A nanobody against a DUF4157 domain-containing protein

A tryptophan on a helix lay at the centre of the site that a nanobody occupied on a DUF4157 domain-containing protein from Ramlibacter. Around it were phenylalanines and aliphatic residues, together with a charged group of arginines and glutamates. All structures and outcomes described here were computed predictions, and none was tested by experiment.

Target sequence: MRIVSTSLLFWADGMTVAPGLVFVHPRVRTDAGLLAHEAVHCRQMREVGLLRFWWFYFTCPAFRLWAEVEAYRVSLRHQPSGVRHFARALAHGYLLRITPAQAESLLRG

Starting nanobody: QVQLVESGGGLVQPGGSLRLSCVASGFTSLLAEFYSMGWFRQAPGKEREGLSRILSFFGGRTSYSDSVKGRFTISRDNAKNTVYLQMNSLKPEDTAVYYCARGLSTSLPAPDWDYWGQGTQVTVSS

Predicted structure:
């Protein structure tokens, strides 16, 4: 997994662009939880296909929710005390039609 | 209430074959169409090992651990809500309790799987 540090990420701490390529904000470059989260997206892209992943990610809220729930469950394992923070990020940051309570339920499994 | 029921376990000689089945019922979830099915096993004194999983979407892509690749085949029948594990060329080392599971994961580590069956014993012995 290649990690590129950039301050131009104003909307997120990290972003997986393709399998094996992740952009991160410099303030979180060594955040193991964030990197593990983005590695999930790398694996998803390898399983689904890069172009298919992005097409469904942008056009299908349910697919986007699934993709981020899997990744945030990894984040939660790295920081178990952060469940409410991750649930709010999931509920508000991805143009999804879910509440933080629904997001928390999905993250806890 | 989600239930997963495995069947098809038993005693078989080395080199033999078994087919495990897992019937899922009661499954309701906001992301139900994205839940994968997987097979795991646990031998006495060992940690639970992920063997195979099949995705719910995009044609049901399969994945296998190196320990069973080429010998075991996962498949599903959506009309029957059933997933199968065809086990060929069985070895004494395959002796374990086999579990069916459902989860949102694209990978095999056990912590990522939400629902588990009770397990079925497979014993490979002369």
């Amino acid at each position: 997994m290649r990690i590129v540090s950039t301050s131009l990420l104003f909307w997120a701490d990290g972003m997986t662009v393709a399998p094996g390529l992740v952009f991160v904000h410099p303030r979180v470059r060594t955040d193991a939880g964030l990197l593990a989260h983005e590695a999930v997206h790398c694996r998803q892209m390898r399983e689904v296909g890069l172009l298919r992943f992005w097409w469904f990610y942008f056009t299908c809220p349910a697919f986007r929710l699934w993709a981020e729930v899997e990744a945030y469950r990894v984040s939660l394992r790295h920081q178990p005390s952060g469940v409410r923070h991750f649930a709010r990020a999931l509920a508000h940051g991805y143009l999804l039609r879910i509440t933080p309570a629904q997001a928390e339920s999905l993250l806890r499994g | 209430q989600v239930q997963l029921v495995e069947s098809g376990g038993g005693l078989v000689q080395p080199g033999g074959s078994l087919r495990l089945s897992c019937v899922a019922s009661g499954f309701t979830s906001l992301l139900a169409e994205f839940y994968s099915m997987g097979w795991f096993r646990q031998a006495p004194g060992k940690e639970r090992e992920g063997l195979s999983r099949i995705l719910s979407f995009f044609g049901g892509r399969t994945s296998y651990s190196d320990s069973v690749k080429g010998r075991f085949t996962i498949s599903r029948d959506n009309a029957k809500n059933t997933v199968y594990l065809q086990m060929n060329s069985l070895k004494p080392e395959d002796t374990a309790v086999y579990y069916c599971a459902r989860g949102l994961s694209t990978s095999l580590p056990a912590p990522d799987w939400d629902y588990w069956g009770q397990g079925t014993q497979v014993t490979v012995s002369s």

Residues were numbered sequentially along each chain, without an antibody scheme. All three binding loops reached target Trp66: CDR1 through Leu31 and Phe34, CDR2 through Phe57, and CDR3 through Leu104 and Thr106. Each mutant was made from, and compared with, the best design so far, called the parent.

The first mutant, F58D/R61K, altered CDR2. Binder Phe58 had rested against target Val48, Arg52, Phe56 and Phe63, while binder Arg61 had formed a salt bridge with target Glu47 and a hydrogen bond to its backbone. The predicted strength of binding fell, and the starting design remained the parent. The mutant could not be placed reliably on the target. Aspartate was probably ill suited to a largely nonpolar patch, and lysine kept the charge but lacked arginine's hydrogen-bonding geometry, so either could have been responsible.

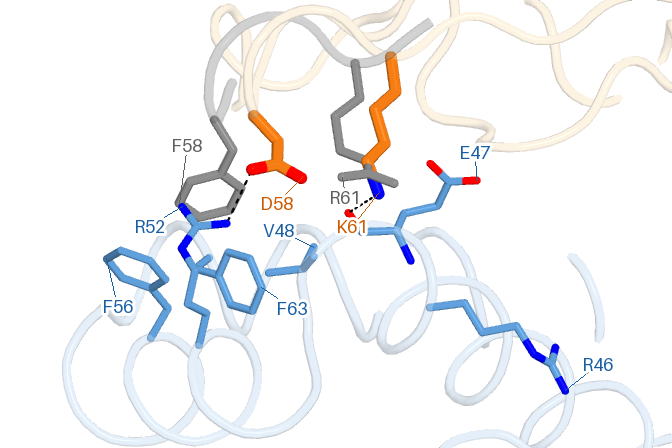
F58D/R61K beside target Glu47, Val48, Arg52, Phe56 and Phe63, with old side chains in gray, new ones in orange and target residues in blue. These views use one predicted model apiece and draw its polar contacts as dashes; the text goes by what most predictions agree on, which may be fewer bonds.

L31R replaced a CDR1 leucine that had nestled among target Leu65, Trp66, Val69 and Leu106. With this substitution, affinity was expected to decrease. No dependable binding geometry emerged, but a charged group would presumably be costly to bury among side chains that offered it no partner.

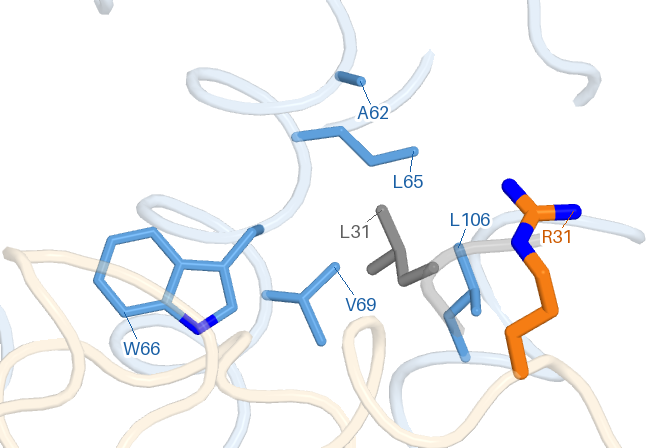
L31R, overlaid on the parent's pose, with target Leu65, Trp66, Val69 and Leu106.

F34Y/T106M changed CDR1 and CDR3 together. Binder Phe34 had touched target Ala62, Phe63 and Trp66, and binder Thr106 had lain against Trp66 while hydrogen bonding to target Arg43 and Glu70. The result was a predicted loss of affinity, with the new contacts left uncertain. Methionine had no hydroxyl to continue threonine's side-chain bonds, and tyrosine brought one into nonpolar surroundings. Either mismatch might have mattered.

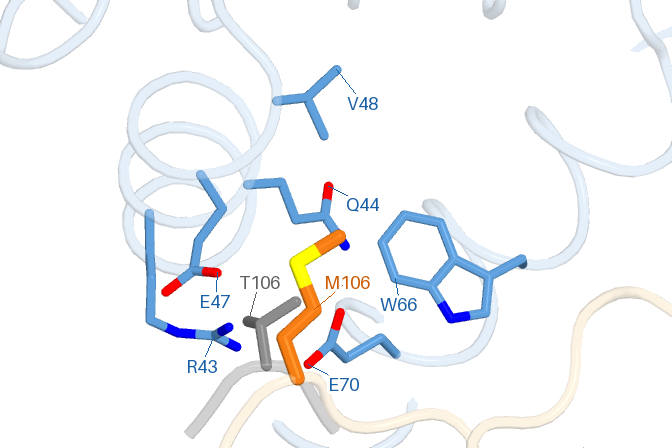
T106M with target Arg43, Glu47, Trp66 and Glu70.

F34V/L104E replaced the same phenylalanine along with binder Leu104, which had leaned on target Trp66 and bonded to it through the backbone. This mutant was modelled as a far worse binder than the parent. Its orientation was unresolved, although removing an aromatic ring and introducing a carboxylate plausibly stripped much of the nonpolar cover from the tryptophan.

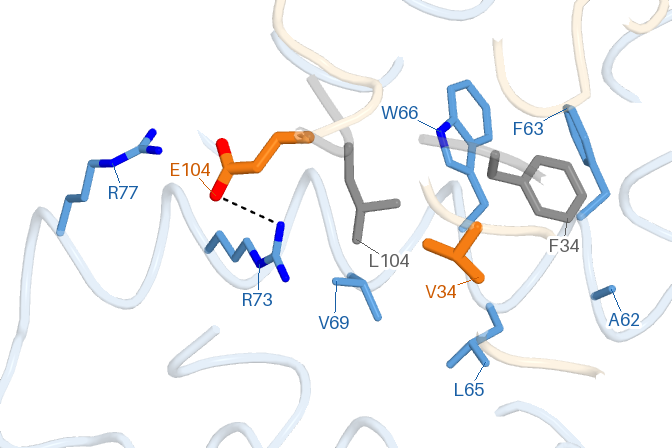
F34V/L104E with target Ala62, Phe63, Trp66, Val69 and Arg73.

L104V, made alone, shortened the binder leucine beside target Trp66 by one carbon. The computed outlook for binding was unfavorable, and there was no trustworthy complex to inspect. Since valine was also nonpolar, the result suggested that this position depended on reach or shape as well as hydrophobicity.

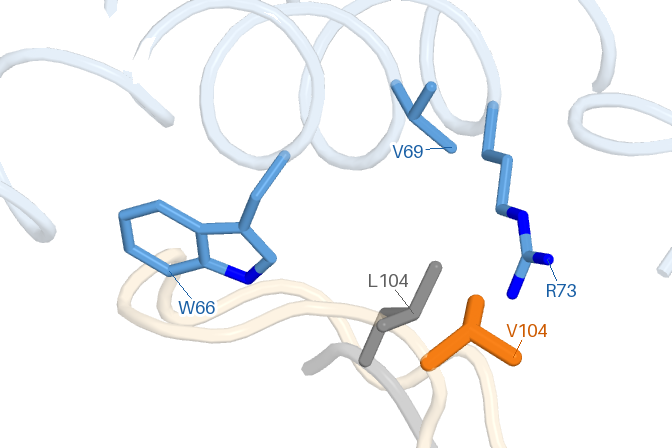
L104V, overlaid on the parent's pose, with target Trp66, Val69 and Arg73.

F34W/T106R enlarged both the binder ring that had met target Phe63 and Trp66 and the threonine that had linked target Arg43 and Glu70. The upshot was much weaker predicted binding. Without a reliable structure the cause could only be inferred: tryptophan may have crowded its neighbors, and the long, positive arginine may have fitted badly beside target Arg43.

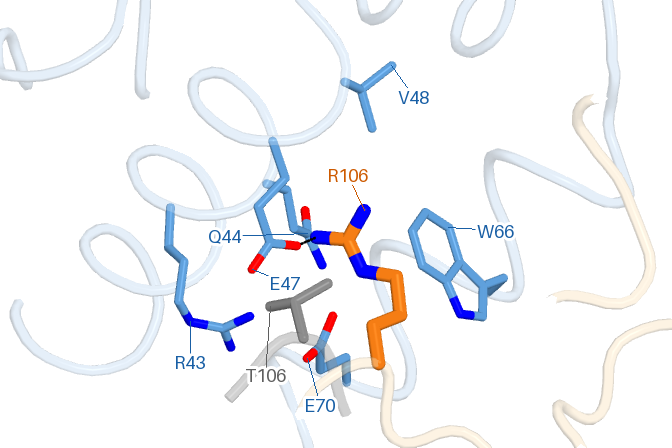
T106R with target Arg43, Glu47, Trp66 and Glu70.

R53Y exchanged a CDR2 arginine that had formed a salt bridge with target Glu47. Predicted binding strength shrank sharply. Where the tyrosine would sit was unclear, but a neutral ring could not supply the ion pair, and its rigid bulk may have added to the cost.

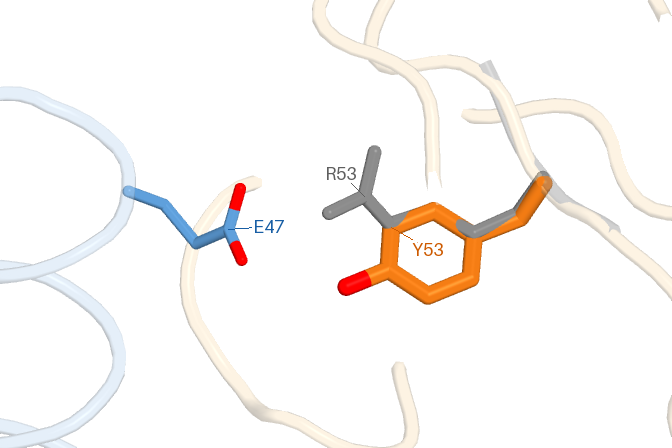
R53Y, overlaid on the parent's pose, with target Glu47.

L30V/F34L trimmed two CDR1 residues. Binder Leu30 had only grazed target Leu65, Ile98 and Leu106, whereas Phe34 had lain against target Ala62, Phe63 and Trp66. With both replaced, affinity was expected to decline, and the mutant had no well-defined position on the target. The missing aromatic ring seemed the likelier cause because of its closer contacts, though no mutant separated the two substitutions.

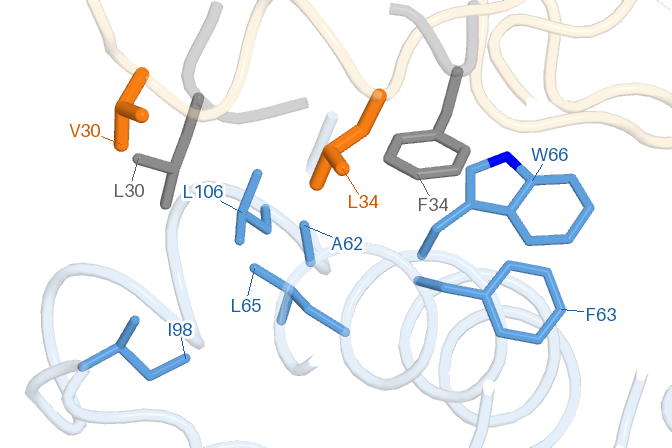
L30V/F34L with target Phe63, Leu65, Trp66, Ile98 and Leu106.

T106G removed the binder side chain that had touched target Trp66 and hydrogen bonded to target Arg43 and Glu70. A loss of affinity was predicted. Gly106 retained only the backbone hydrogen bond to Glu70, and neighboring binder Ser107 lost contact with Arg43. Elsewhere, binder Leu104 gained contact with target Arg73, and binder Arg61 came near the similarly charged target Arg52. The backbone bond apparently could not stand in for threonine's hydroxyl and packing, and glycine may also have loosened the loop.

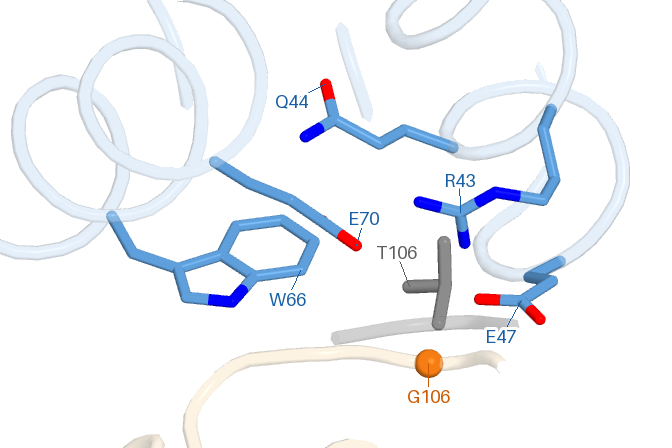
T106G with target Arg43, Trp66 and Glu70.

L31K/S107E introduced charges at binder Leu31, from the nonpolar patch around target Leu65 and Trp66, and at binder Ser107, which had rested on target Arg43. The mutant was computed to be a much poorer binder than the parent. Glutamate might in principle have paired with Arg43, but the structure was too uncertain to tell. The lysine probably met the same difficulty as arginine at position 31, although its share of the loss was unknown.

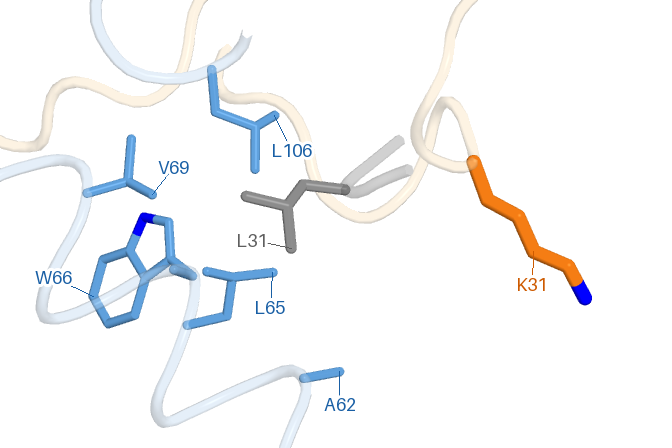
L31K, overlaid on the parent's pose, with target Leu65, Trp66, Val69 and Leu106.

L55Y/L104E altered binder Leu55, a CDR2 residue in glancing contact with target Glu47, and the CDR3 leucine against target Trp66. The predicted outlook was strongly negative, and no credible arrangement of the complex was obtained. Both mutants containing L104E had now fared very badly, which suggested that a carboxylate was unwelcome there despite the nearby target Arg73. Each, however, carried a second substitution.

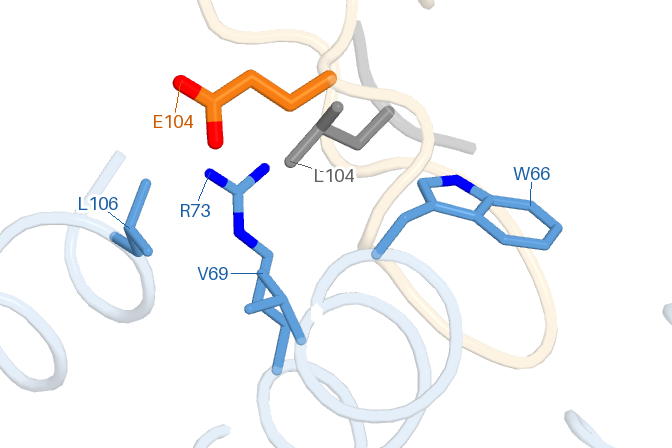
L104E, overlaid on the parent's pose, with target Trp66, Val69 and Arg73.

D114E lengthened a CDR3 aspartate that had formed a salt bridge with target Arg73. In short, the mutant was predicted to bind about as well as the parent, and it was not carried forward. Glu114 kept the bridge and also touched target Gly109. The position seemed to accept either length of acidic side chain, with no evident benefit from the added contact.

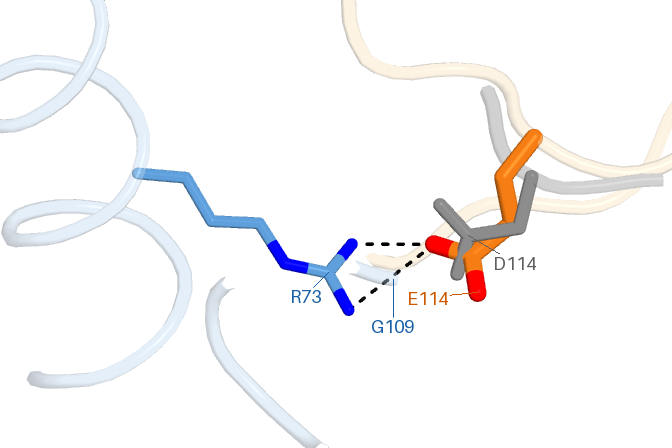
D114E with target Arg73 and Gly109.

R53E reversed the charge of the binder arginine paired with target Glu47. The computed strength of binding diminished. The new contacts could not be established, but trading attraction for repulsion was a reasonable explanation. The contacts did not explain why this reversal cost less than tyrosine had.

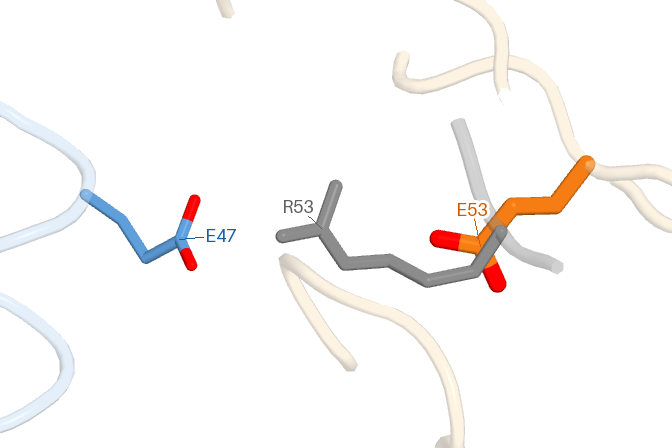
R53E with target Glu47.

R53S/D114E changed the binder's salt-bridge partners for target Glu47 and Arg73 at once. With this pair, affinity was expected to drop steeply, and the binding mode was left undetermined. Because D114E alone had been neutral, the serine was probably responsible. Aromatic, acidic and small polar replacements for Arg53 all lacked the positive charge that complemented Glu47.

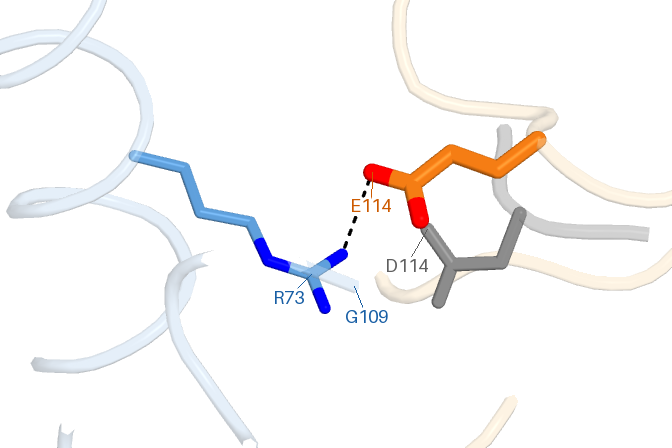
D114E with target Arg73 and Gly109.

L31I/L104I, still made from the starting design, moved the branch point of two binder leucines. Leu31 had contacted target Leu65, Trp66, Val69 and Leu106, while Leu104 had engaged only Trp66. A large gain in affinity was predicted, and this mutant became the parent. Ile31 kept its neighbors except Val69. Ile104 preserved the packing and backbone bond to Trp66 and also reached target Val69, Glu70 and Arg73, while binder Asp112 gained a salt bridge to Arg73. The broader fit of Ile104 along the helix was a plausible cause, though this mutant alone could not divide the credit.

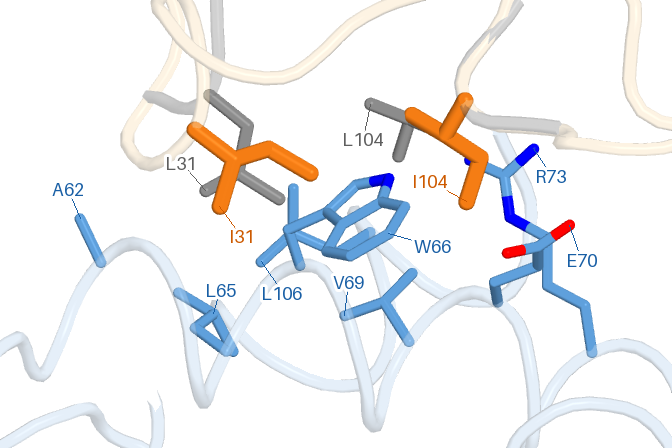
L31I/L104I with target Leu65, Trp66, Val69, Glu70, Arg73 and Leu106.

I31L restored leucine where the new parent's Ile31 had touched target Leu65, Trp66 and Leu106, leaving binder Ile104 in place. The mutant was modelled as a better binder than its parent and succeeded it. Leu31 touched the same residues, while binder Thr106 gained packing against target Glu47 and binder Arg61 lost it, keeping its salt bridge. These contacts did not clearly explain the improvement, though leucine's shape may have suited the patch better.

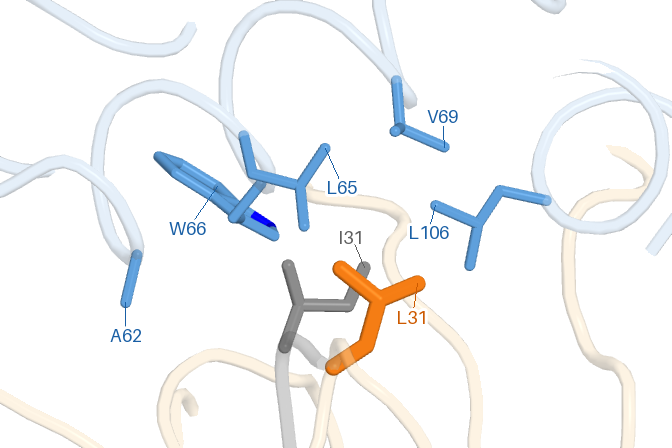
I31L with target Leu65, Trp66, Val69 and Leu106.

This mutant was the best design overall: QVQLVESGGGLVQPGGSLRLSCVASGFTSLLAEFYSMGWFRQAPGKEREGLSRILSFFGGRTSYSDSVKGRFTISRDNAKNTVYLQMNSLKPEDTAVYYCARGISTSLPAPDWDYWGQGTQVTVSS

It differed from the start only by L104I and was predicted to bind far better, with moderate confidence in the modelled interface. That comparison isolated the benefit of isoleucine at position 104. Since valine there had been unfavorable, branching near the backbone seemed to help only when the side chain kept its size.

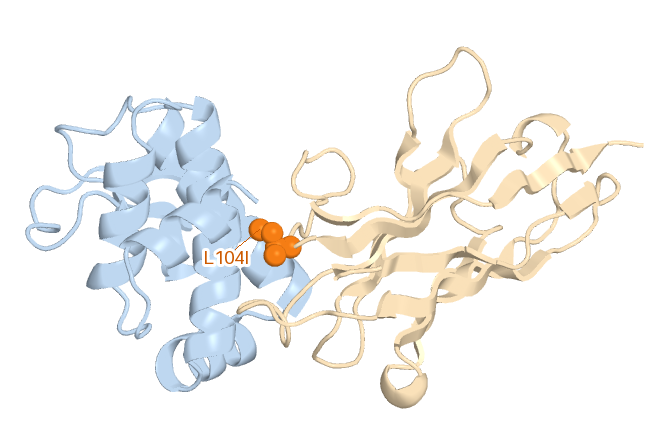
The final complex, with the target in pale blue, the nanobody in pale orange and the substituted Ile104 as orange spheres.

Taken together, the predictions favored a close nonpolar enclosure of target Trp66 and its helix, with isoleucine at binder position 104 and leucine at 31. Phenylalanine appeared suitable at binder positions 34 and 58, although that evidence came only from paired substitutions, and Phe57 was never varied. For the charged part of the site, they favored binder Arg53 opposite target Glu47 and the small hydroxyl-bearing Thr106 between target Arg43 and Glu70. Acidic binder residues at 112 and 114 complemented target Arg73 and Arg77, with either aspartate or glutamate serving at 114. The predictions argued against charges at the binder's nonpolar contacts, a smaller side chain at 104, removal or probably enlargement of the threonine side chain at 106, and loss of the positive charge at 53.